The target was a type II toxin-antitoxin system PemK/MazF family toxin from Hymenobacter sp. CCM 8763, and the binder was a nanobody of 123 residues. Residues are numbered sequentially along each chain.

Target sequence: MVVGTLVRSPVPDTTPPKFKFWVIIGFADEGAEMGVVYLNTQPNAFIQRNPVLAALQMPVRHDARNLVDYDCYADCTELKRKSTAAIQQQLADEPAFVRGILEPAELAVLQAALRTSPKISPRDKKRFGIW

Starting binder sequence: QVQLQESGGGLVQAGSSLRLACAATGSVSRIYSMGWYRQAPGKQRGMVAIILNDGETEYADSVKGRFTISRDNAKNTVYLQMNSLKPEDTATYYCHALGVDPRARGDNDNNYWGQGTQVTVSS

Predicted structure:
């Protein structure tokens, strides 16, 4: 798994658990932990009413690569953390969850947006290489 | 397509126990999670208990130590054992399941909800 990998998998940290598209942004702790960004079909109403948070919703367009099934927005207000070992096992069990890899320029747009987020601590930005 | 059928609700006295069951039927291939959610009048639906396919569980703080979720994988059924029931546990209890079909599209695909079962706890 590399930075820029786009995955669609169940995630346990929504209520209820649901399928989400997400992108690997970086690794920390010698690769034991990964930082990821979740994608949504539309930003929620709270985000859309807050200009700072709305500016951090970065388009990920559907195209011939089929990385996503429809146009999405990467929510660059937050960086979610996942165990690399747990994700490696999940993807070994379900290889079809991997959709592909973002181009370097696309990844850089997400990383730049994450770098400016007021909801991500400077420590986490440094740990995951988006500082 | 998956259908969820809840059972086991009813009217009981405070301090009593109930056991809810939720059976998944239909095109059930693999299920990532099943769980129980409840909604009282005038309140939003809230999580009660979740069990993941690896057996890991999570509970709302208000039910920890009193409620136990369990799963019978052979029957695609989850149970909620509710002990020491309190009037504040009164709600409609909904079963939820998330499937793992990678061809599912949209946020609502792979999400299955039951019709709900009423639990009423009198003081």
């Amino acid at each position: 798994m590399v930075v820029g990998t786009l995955v669609r998998s169940p995630v346990p940290d929504t209520t209820p658990p649901k399928f989400k598209f997400w992108v690997i942004i970086g690794f920390a702790d010698e690769g034991a932990e990964m930082g990821v960004v979740y994608l949504n079909t539309q930003p929620n109403a709270f985000i859309q009413r807050n200009p700072v948070l709305a500016a951090l919703q970065m388009p990920v367009r559907h195209d011939a690569r089929n990385l996503v099934d429809y146009d999405c927005y990467a929510d660059c207000t937050e960086l979610k953390r996942k165990s690399t070992a747990a994700i490696q096992q999940q993807l070994a069990d379900e290889p079809a969850f991997v959709r592909g890899i973002l181009e370097p320029a696309e990844l850089a747009v997400l990383q730049a947006a994450l770098r400016t987020s007021p909801k991500i601590s400077p420590r986490d930005k440094k740990r995951f290489g988006i500082w | 397509q998956v259908q969820l059928q809840e059972s086991g609700g009813g009217l009981v006295q405070a301090g009593s126990s109930l056991r809810l069951a939720c059976a998944a039927t239909g095109s059930v291939s693999r299920i990532y999670s099943m769980g129980w959610y409840r909604q009282a009048p005038g309140k939003q639906r809230g999580m009660v208990a979740i069990i993941l396919n690896d057996g890991e569980t999570e509970y709302a703080d208000s039910v920890k130590g009193r409620f136990t979720i369990s799963r019978d994988n052979a029957k695609n059924t989850v149970y909620l054992q509710m002990n020491s029931l309190k009037p504040e546990d009164t709600a409609t209890y909904y079963c939820h399941a998330l499937g793992v079909d990678p061809r599912a599209r949209g946020d609502n695909d792979n999400n299955y909800w039951g019709q709900g079962t009423q639990v009423t706890v009198s003081s």

Every structure and outcome below was computed, not measured, and any of them may be mistaken.

The site on the target was rich in proline and mixed in character. P10, P12, P16, P17 and F19 offered greasy surface, as did A96 and F97 on a helix. Charge came from R8, K18, K20, R99 and E94. In the starting model, the binder's R30 (CDR1) formed a salt bridge with target E94, and Y32 lay against P10. I50 (CDR2) covered P17. In CDR3, L98 nestled among P10, P17, K18 and F19, H96 met P16, P102 met A96 and F97, and N110 met F19. The backbone of A104 hydrogen-bonded to R8. Framework residues Y37 and W113 rested on P16. This design served as the first current lead.

## Mutant 1: R30→P, Y32→L, V100→I, D107→W

With these four mutations in the binder, binding to the target was predicted to weaken, and the current lead stayed in place. R30 had paired with target E94 and Y32 had covered P10, while V100 and D107 made only light contacts. The mutant's own placement was uncertain. Proline carries no charge, so the E94 salt bridge could not have survived, a likely part of the loss.

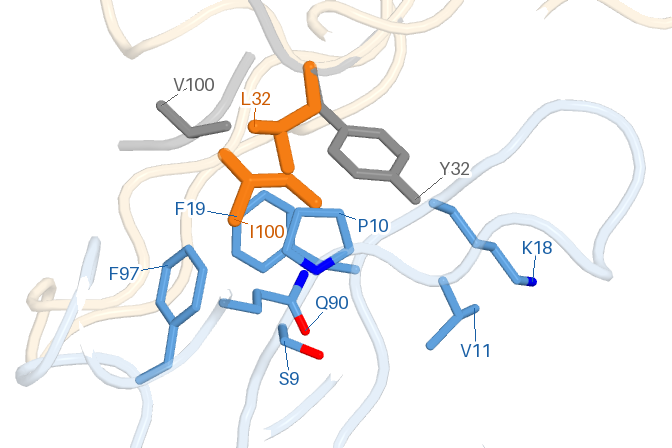
Y32→L and V100→I laid onto the earlier design's pose, with the old side chains gray, the new ones orange and target residues, including P10, F19 and F97, blue. These views use one predicted model apiece and draw its polar contacts as dashes; a bond that most other predictions lack is treated as absent in the text.

## Mutant 2: Y32→L, L98→W

Predicted target engagement was reduced relative to the current lead, which was kept. Y32 had lain on target P10, and L98 had filled a greasy spot lined by P10, P17, K18 and F19. No reliable pose emerged for the mutant. Tryptophan is much larger than leucine and may have been too bulky there, though Y32→L could equally have contributed.

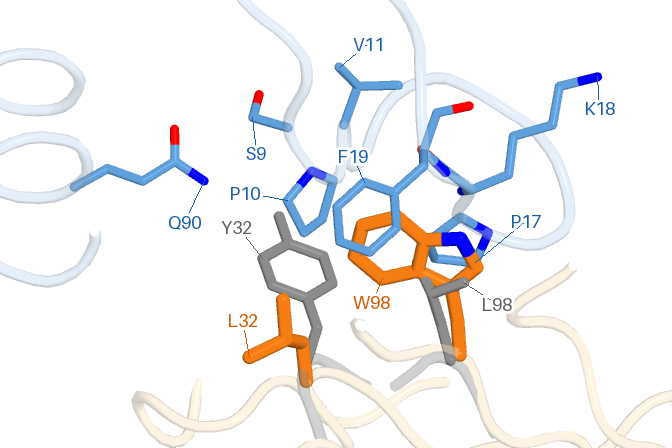
L98→W and Y32→L laid onto the earlier design's pose, near target residues P10, P17, K18 and F19.

## Mutant 3: R30→E, Y32→L, G99→L, N110→E

The predicted outcome for target engagement was a loss, so the current lead did not change. Before mutation, R30 paired with target E94, Y32 covered P10, N110 sat on F19 and G99 merely brushed F19. The mutant's contacts could not be modelled with confidence. Glutamate at 30 would have set a negative charge against the negative E94, a probable penalty, but the four effects could not be separated.

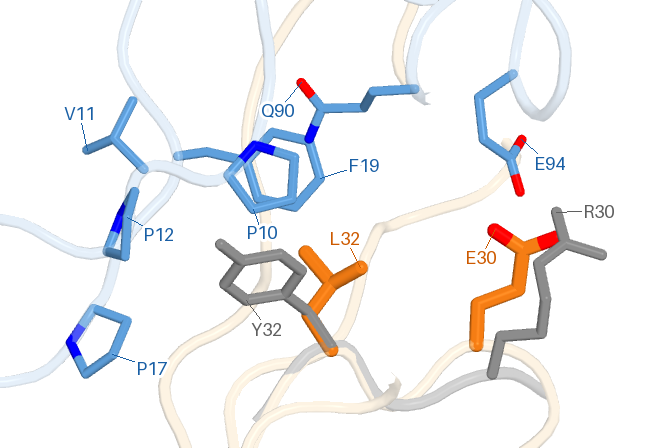
Y32→L and R30→E laid onto the earlier design's pose, near target residues P10, F19 and E94.

## Mutant 4: L98→P, G99→A

These neighboring CDR3 mutations were predicted to weaken binding to the target, and the current lead was retained. L98 had supplied broad contact with P10, P17, K18 and F19, whereas G99 only grazed F19. The new arrangement was unclear. Proline has a smaller, more rigid side chain than leucine, which probably left that greasy surface less well covered.

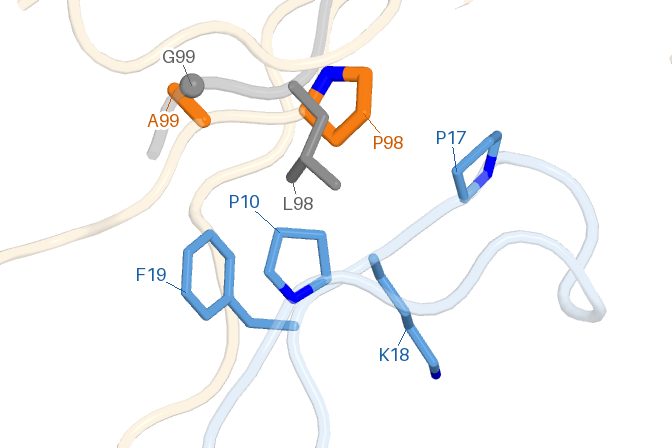
L98→P and G99→A laid onto the earlier design's pose, near target residues P10, P17, K18 and F19.

## Mutant 5: R30→K, S33→M, H96→W, L98→K

Engagement of the target was predicted to be reduced relative to the current lead, which stood. R30 had bridged to target E94, H96 had met P16, L98 had covered P10, P17, K18 and F19, and S33 had lightly touched P17. The replacement contacts were not resolved. Lysine at 98 would have brought a positive charge to a greasy spot beside the target's own K18, a plausible source of trouble among the four.

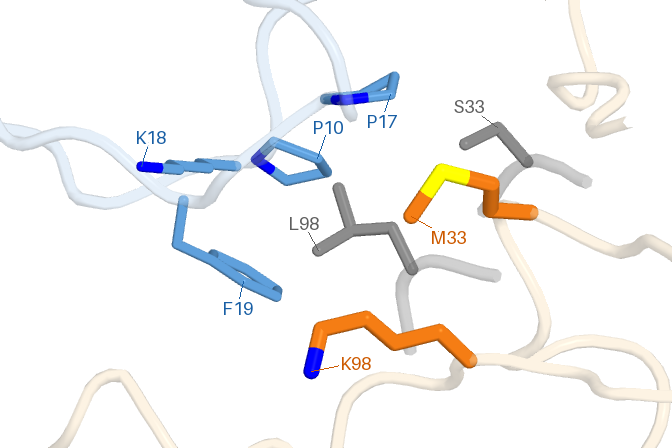
L98→K and S33→M near target residues P10, P17, K18 and F19.

## Mutant 6: L98→P, G99→R, P102→A, D107→E

For target engagement, the predicted outcome was a loss, and the current lead was carried on. L98 had covered P10, P17, K18 and F19; P102 had rested on A96 and F97. G99 and D107 had made only slight contacts. The mutant's pose was not dependable. Alanine is smaller than proline, so position 102 probably offered less surface to the helix, but no single mutation could be blamed.

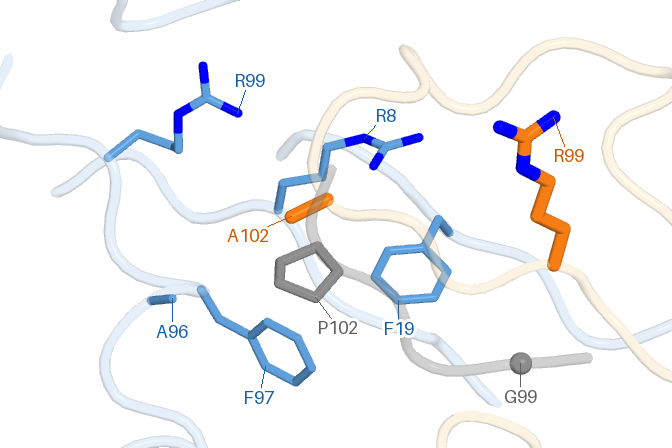
P102→A and G99→R laid onto the earlier design's pose, near target residues F19, A96, F97 and R99.

## Mutant 7: E56→S, D101→N

This pair was predicted to leave binding to the target about as it was, and the current lead was not replaced. E56, in CDR2, had no steady contact with the target before or after. D101, in CDR3, grazed F19 in both forms. Elsewhere, framework W113 lost its contact with P16. Removing two negative charges apparently mattered little where neither had a firm partner.

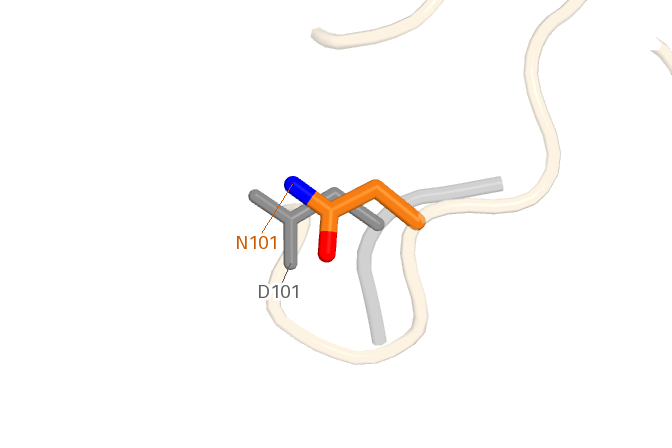
D101→N, with no target residue close enough to be drawn.

## Mutant 8: G99→I, N111→Q

Predicted target engagement improved relative to the current lead, and this mutant became the new one. I99 still only grazed F19, and Q111 kept a light touch on P16 while losing those on P17 and K18. The clearer changes lay nearby: V100 now met F97, while P102 let go of A96. The added greasy contact with F97 may have helped, but the pair could not be divided.

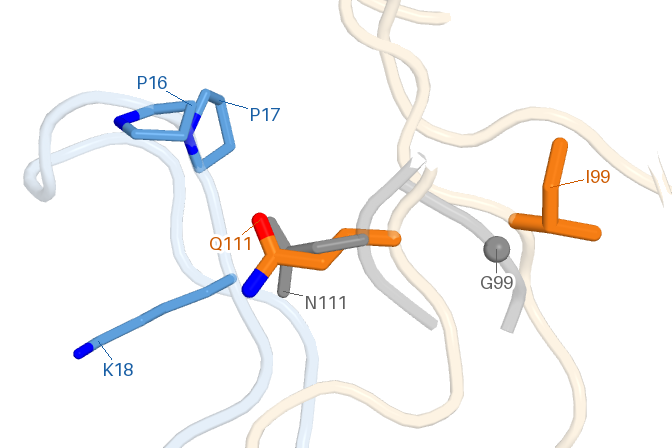
N111→Q and G99→I near target residues P16, P17 and K18.

## Mutant 9: V100→I

The predicted outcome of this single CDR3 mutation for target engagement was an improvement, and it was carried forward as the current lead. V100 had rested on F97, and I100 did the same. Isoleucine is slightly larger than valine and equally greasy, so it may have covered that aromatic residue more fully. Here the gain belonged to one mutation alone.

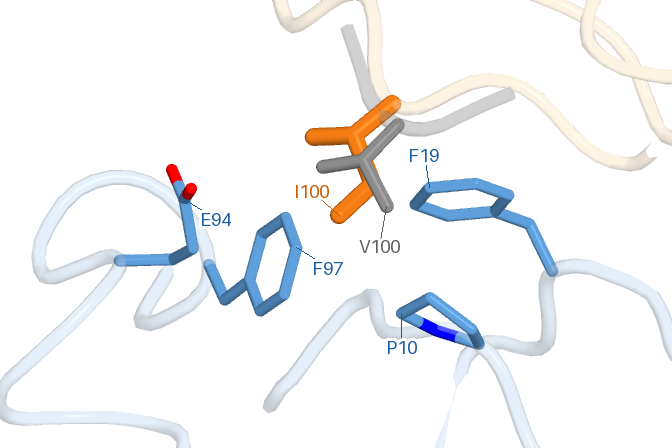
V100→I near target residues P10, F19, E94 and F97.

## Mutant 10: R30→H, I50→L, L98→M, Q111→Y

Together these mutations were predicted to weaken binding to the target by a large margin, and the current lead remained. R30 had both touched and paired with E94, I50 had covered P17, and L98 had spanned P10, P17, K18 and F19; Q111 had only brushed P16. The mutant's contacts were left undefined. Histidine is less reliably charged than arginine, which may have cost the E94 pairing, but three established contacts were disturbed at once.

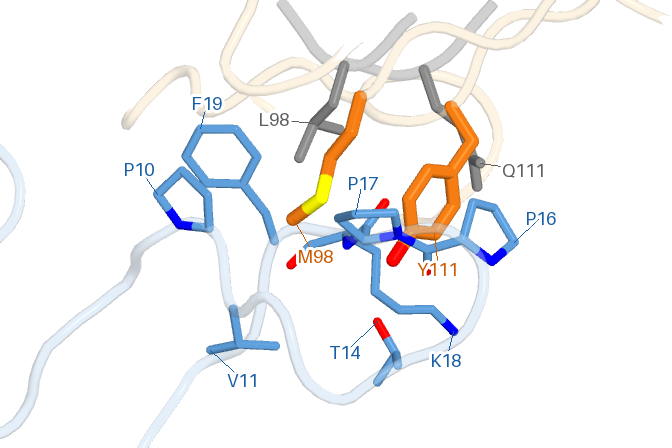
L98→M and Q111→Y laid onto the earlier design's pose, near target residues P10, P16, P17, K18 and F19.

## Mutant 11: Y32→M, I50→M

Engagement of the target was predicted to be greatly reduced relative to the current lead, which was kept. Y32 had rested on P10 and P17, and I50 also on P17. No trustworthy placement was found for either methionine. Methionine is greasy but lacks tyrosine's aromatic ring, which probably suited the prolines better; the share due to I50→M was unknown.

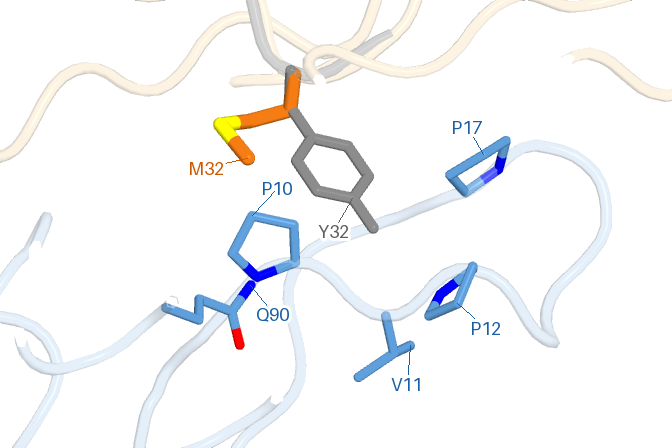
Y32→M laid onto the earlier design's pose, near target residues P10, V11, P17 and Q90.

## Mutant 12: N53→S, I99→G, N110→G, Q111→N

The predicted outcome for target engagement was a large loss, and the current lead held. N53 made no steady contact in either form. Position 99 grazed F19 before and after, and N111 lightly touched P16 and P17. The visible change was at 110, where asparagine had hydrogen-bonded to R8 and lain on F19, and glycine, with no side chain to offer, did neither. Whether that explained so large a drop remained open.

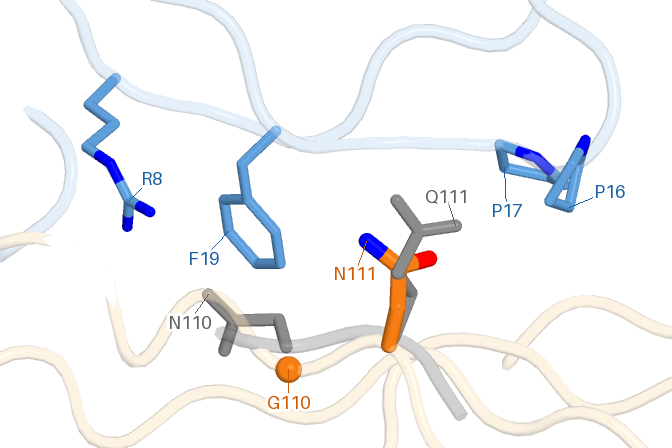
N110→G and Q111→N near target residues R8, P16, P17 and F19.

## Mutant 13: D101→I, A104→P, G106→D, N110→G

These four CDR3 mutations were predicted to strengthen binding to the target by a large margin, and the mutant became the current lead. I101 now rested on F19, and P104 lay on R8 and F19 while its backbone hydrogen-bonded to R8. In exchange, the backbone bond from position 106 to R8 and both N110 contacts disappeared. L52 gained P12 and R103 gained A96, though R103 also sat near the like-charged R99. Extra greasy cover over F19 probably contributed, but the credit was shared.

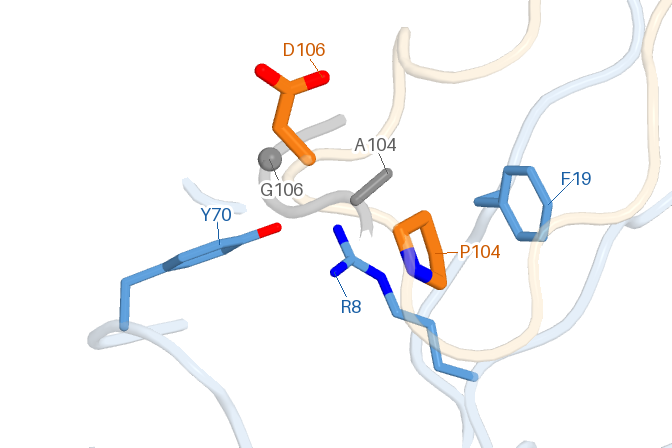
A104→P and G106→D near target residues R8, F19 and Y70.

## Mutant 14: L98→I

Predicted target engagement was reduced relative to the current lead, which stayed. L98 had covered P17, K18 and F19, but I98 kept only P17. Nearby, I100 lost E94 and R103 lost A96, while P102 gained E94. Leucine and isoleucine are equally greasy and alike in size, so the difference probably lay in their shape.

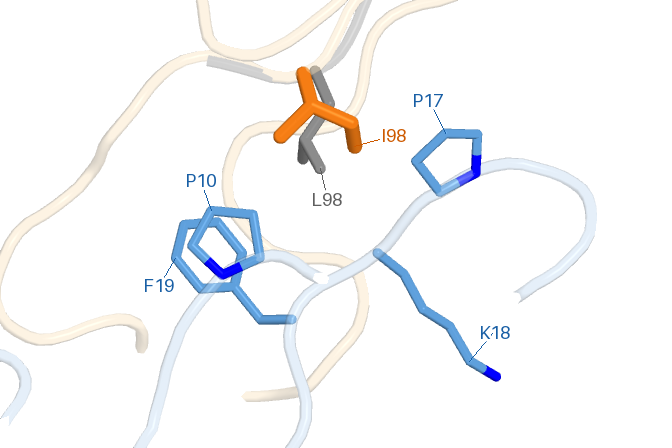
L98→I near target residues P10, P17, K18 and F19.

## Mutant 15: R103→V

For target engagement, this mutation was predicted to bring no real change, and the current lead was not replaced. R103 had rested on A96 with its positive charge close to that of R99. V103 only skimmed A96. Relief from the like charge may have offset the lost contact.

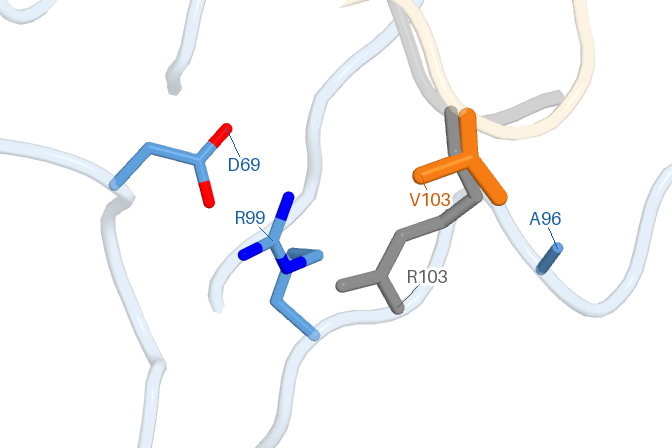
R103→V near target residues D69, A96 and R99.

## Mutant 16: D107→I, Q111→W

This pair was predicted to weaken binding to the target, and the current lead was retained. D107 had formed salt bridges with R8 and K20, lain on F19 and K20, and shared a backbone hydrogen bond with F19. I107 made only light contacts. W111, by contrast, gained P16 and K18 and a side-chain hydrogen bond to the backbone of P17. An uncharged isoleucine could not pair with R8 and K20, a loss that probably outweighed the gains.

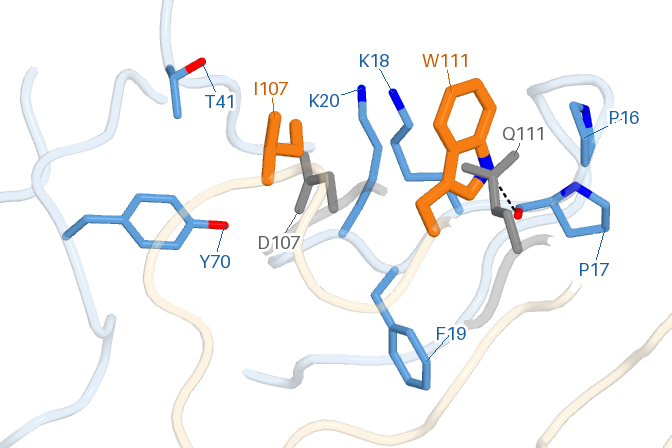
D107→I and Q111→W near target residues P16, P17, K18, F19 and K20.

## The best design and what the target wants

The best design overall was mutant 13, predicted to bind far better than the start. It carried G99→I, V100→I, D101→I, A104→P, G106→D, N110→G and N111→Q.

Final binder sequence: QVQLQESGGGLVQAGSSLRLACAATGSVSRIYSMGWYRQAPGKQRGMVAIILNDGETEYADSVKGRFTISRDNAKNTVYLQMNSLKPEDTATYYCHALIIIPRPRDDNDGQYWGQGTQVTVSS

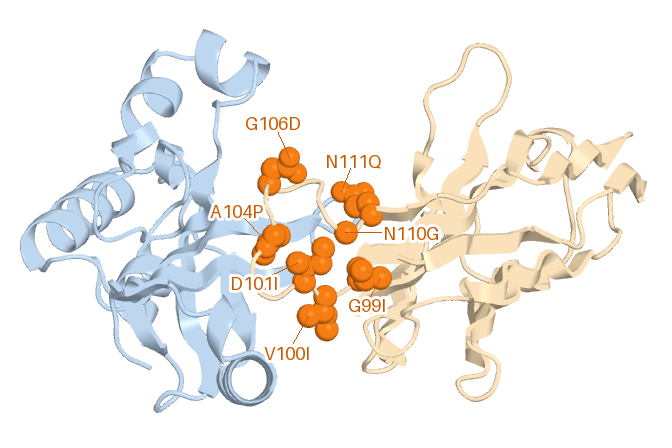
The whole final complex, with the target pale blue, the binder pale orange and the side chains that differ from the start shown as orange spheres.

The predictions favor a greasy CDR3 flanked by well-placed charges. Leucine at 98 has the firmest support: isoleucine alone was worse, and tryptophan, proline, lysine and methionine all appeared in losing combinations. Isoleucine at 100, facing F97, is backed by a single-mutation gain. Isoleucine at 101 and proline at 104, over F19 and R8, look favorable, but arrived together with other changes.

Around them, the predictions favor a positive arginine at 30 for E94, an aromatic tyrosine at 32 for the prolines, isoleucine at 50 for P17 and a negative aspartate at 107 for R8 and K20. Every replacement tried at these four positions fell in a losing mutant, though always in company. Position 103 seems tolerant, since arginine and valine fared alike. Glycine at 110 appeared in both a large loss and a large gain, so its effect depends on its surroundings or is masked by them.

What to avoid, on this evidence, is disturbing L98, giving up the charges that face E94, R8 and K20, or assuming that a new contact, such as that of W111, will repay the loss of an established one.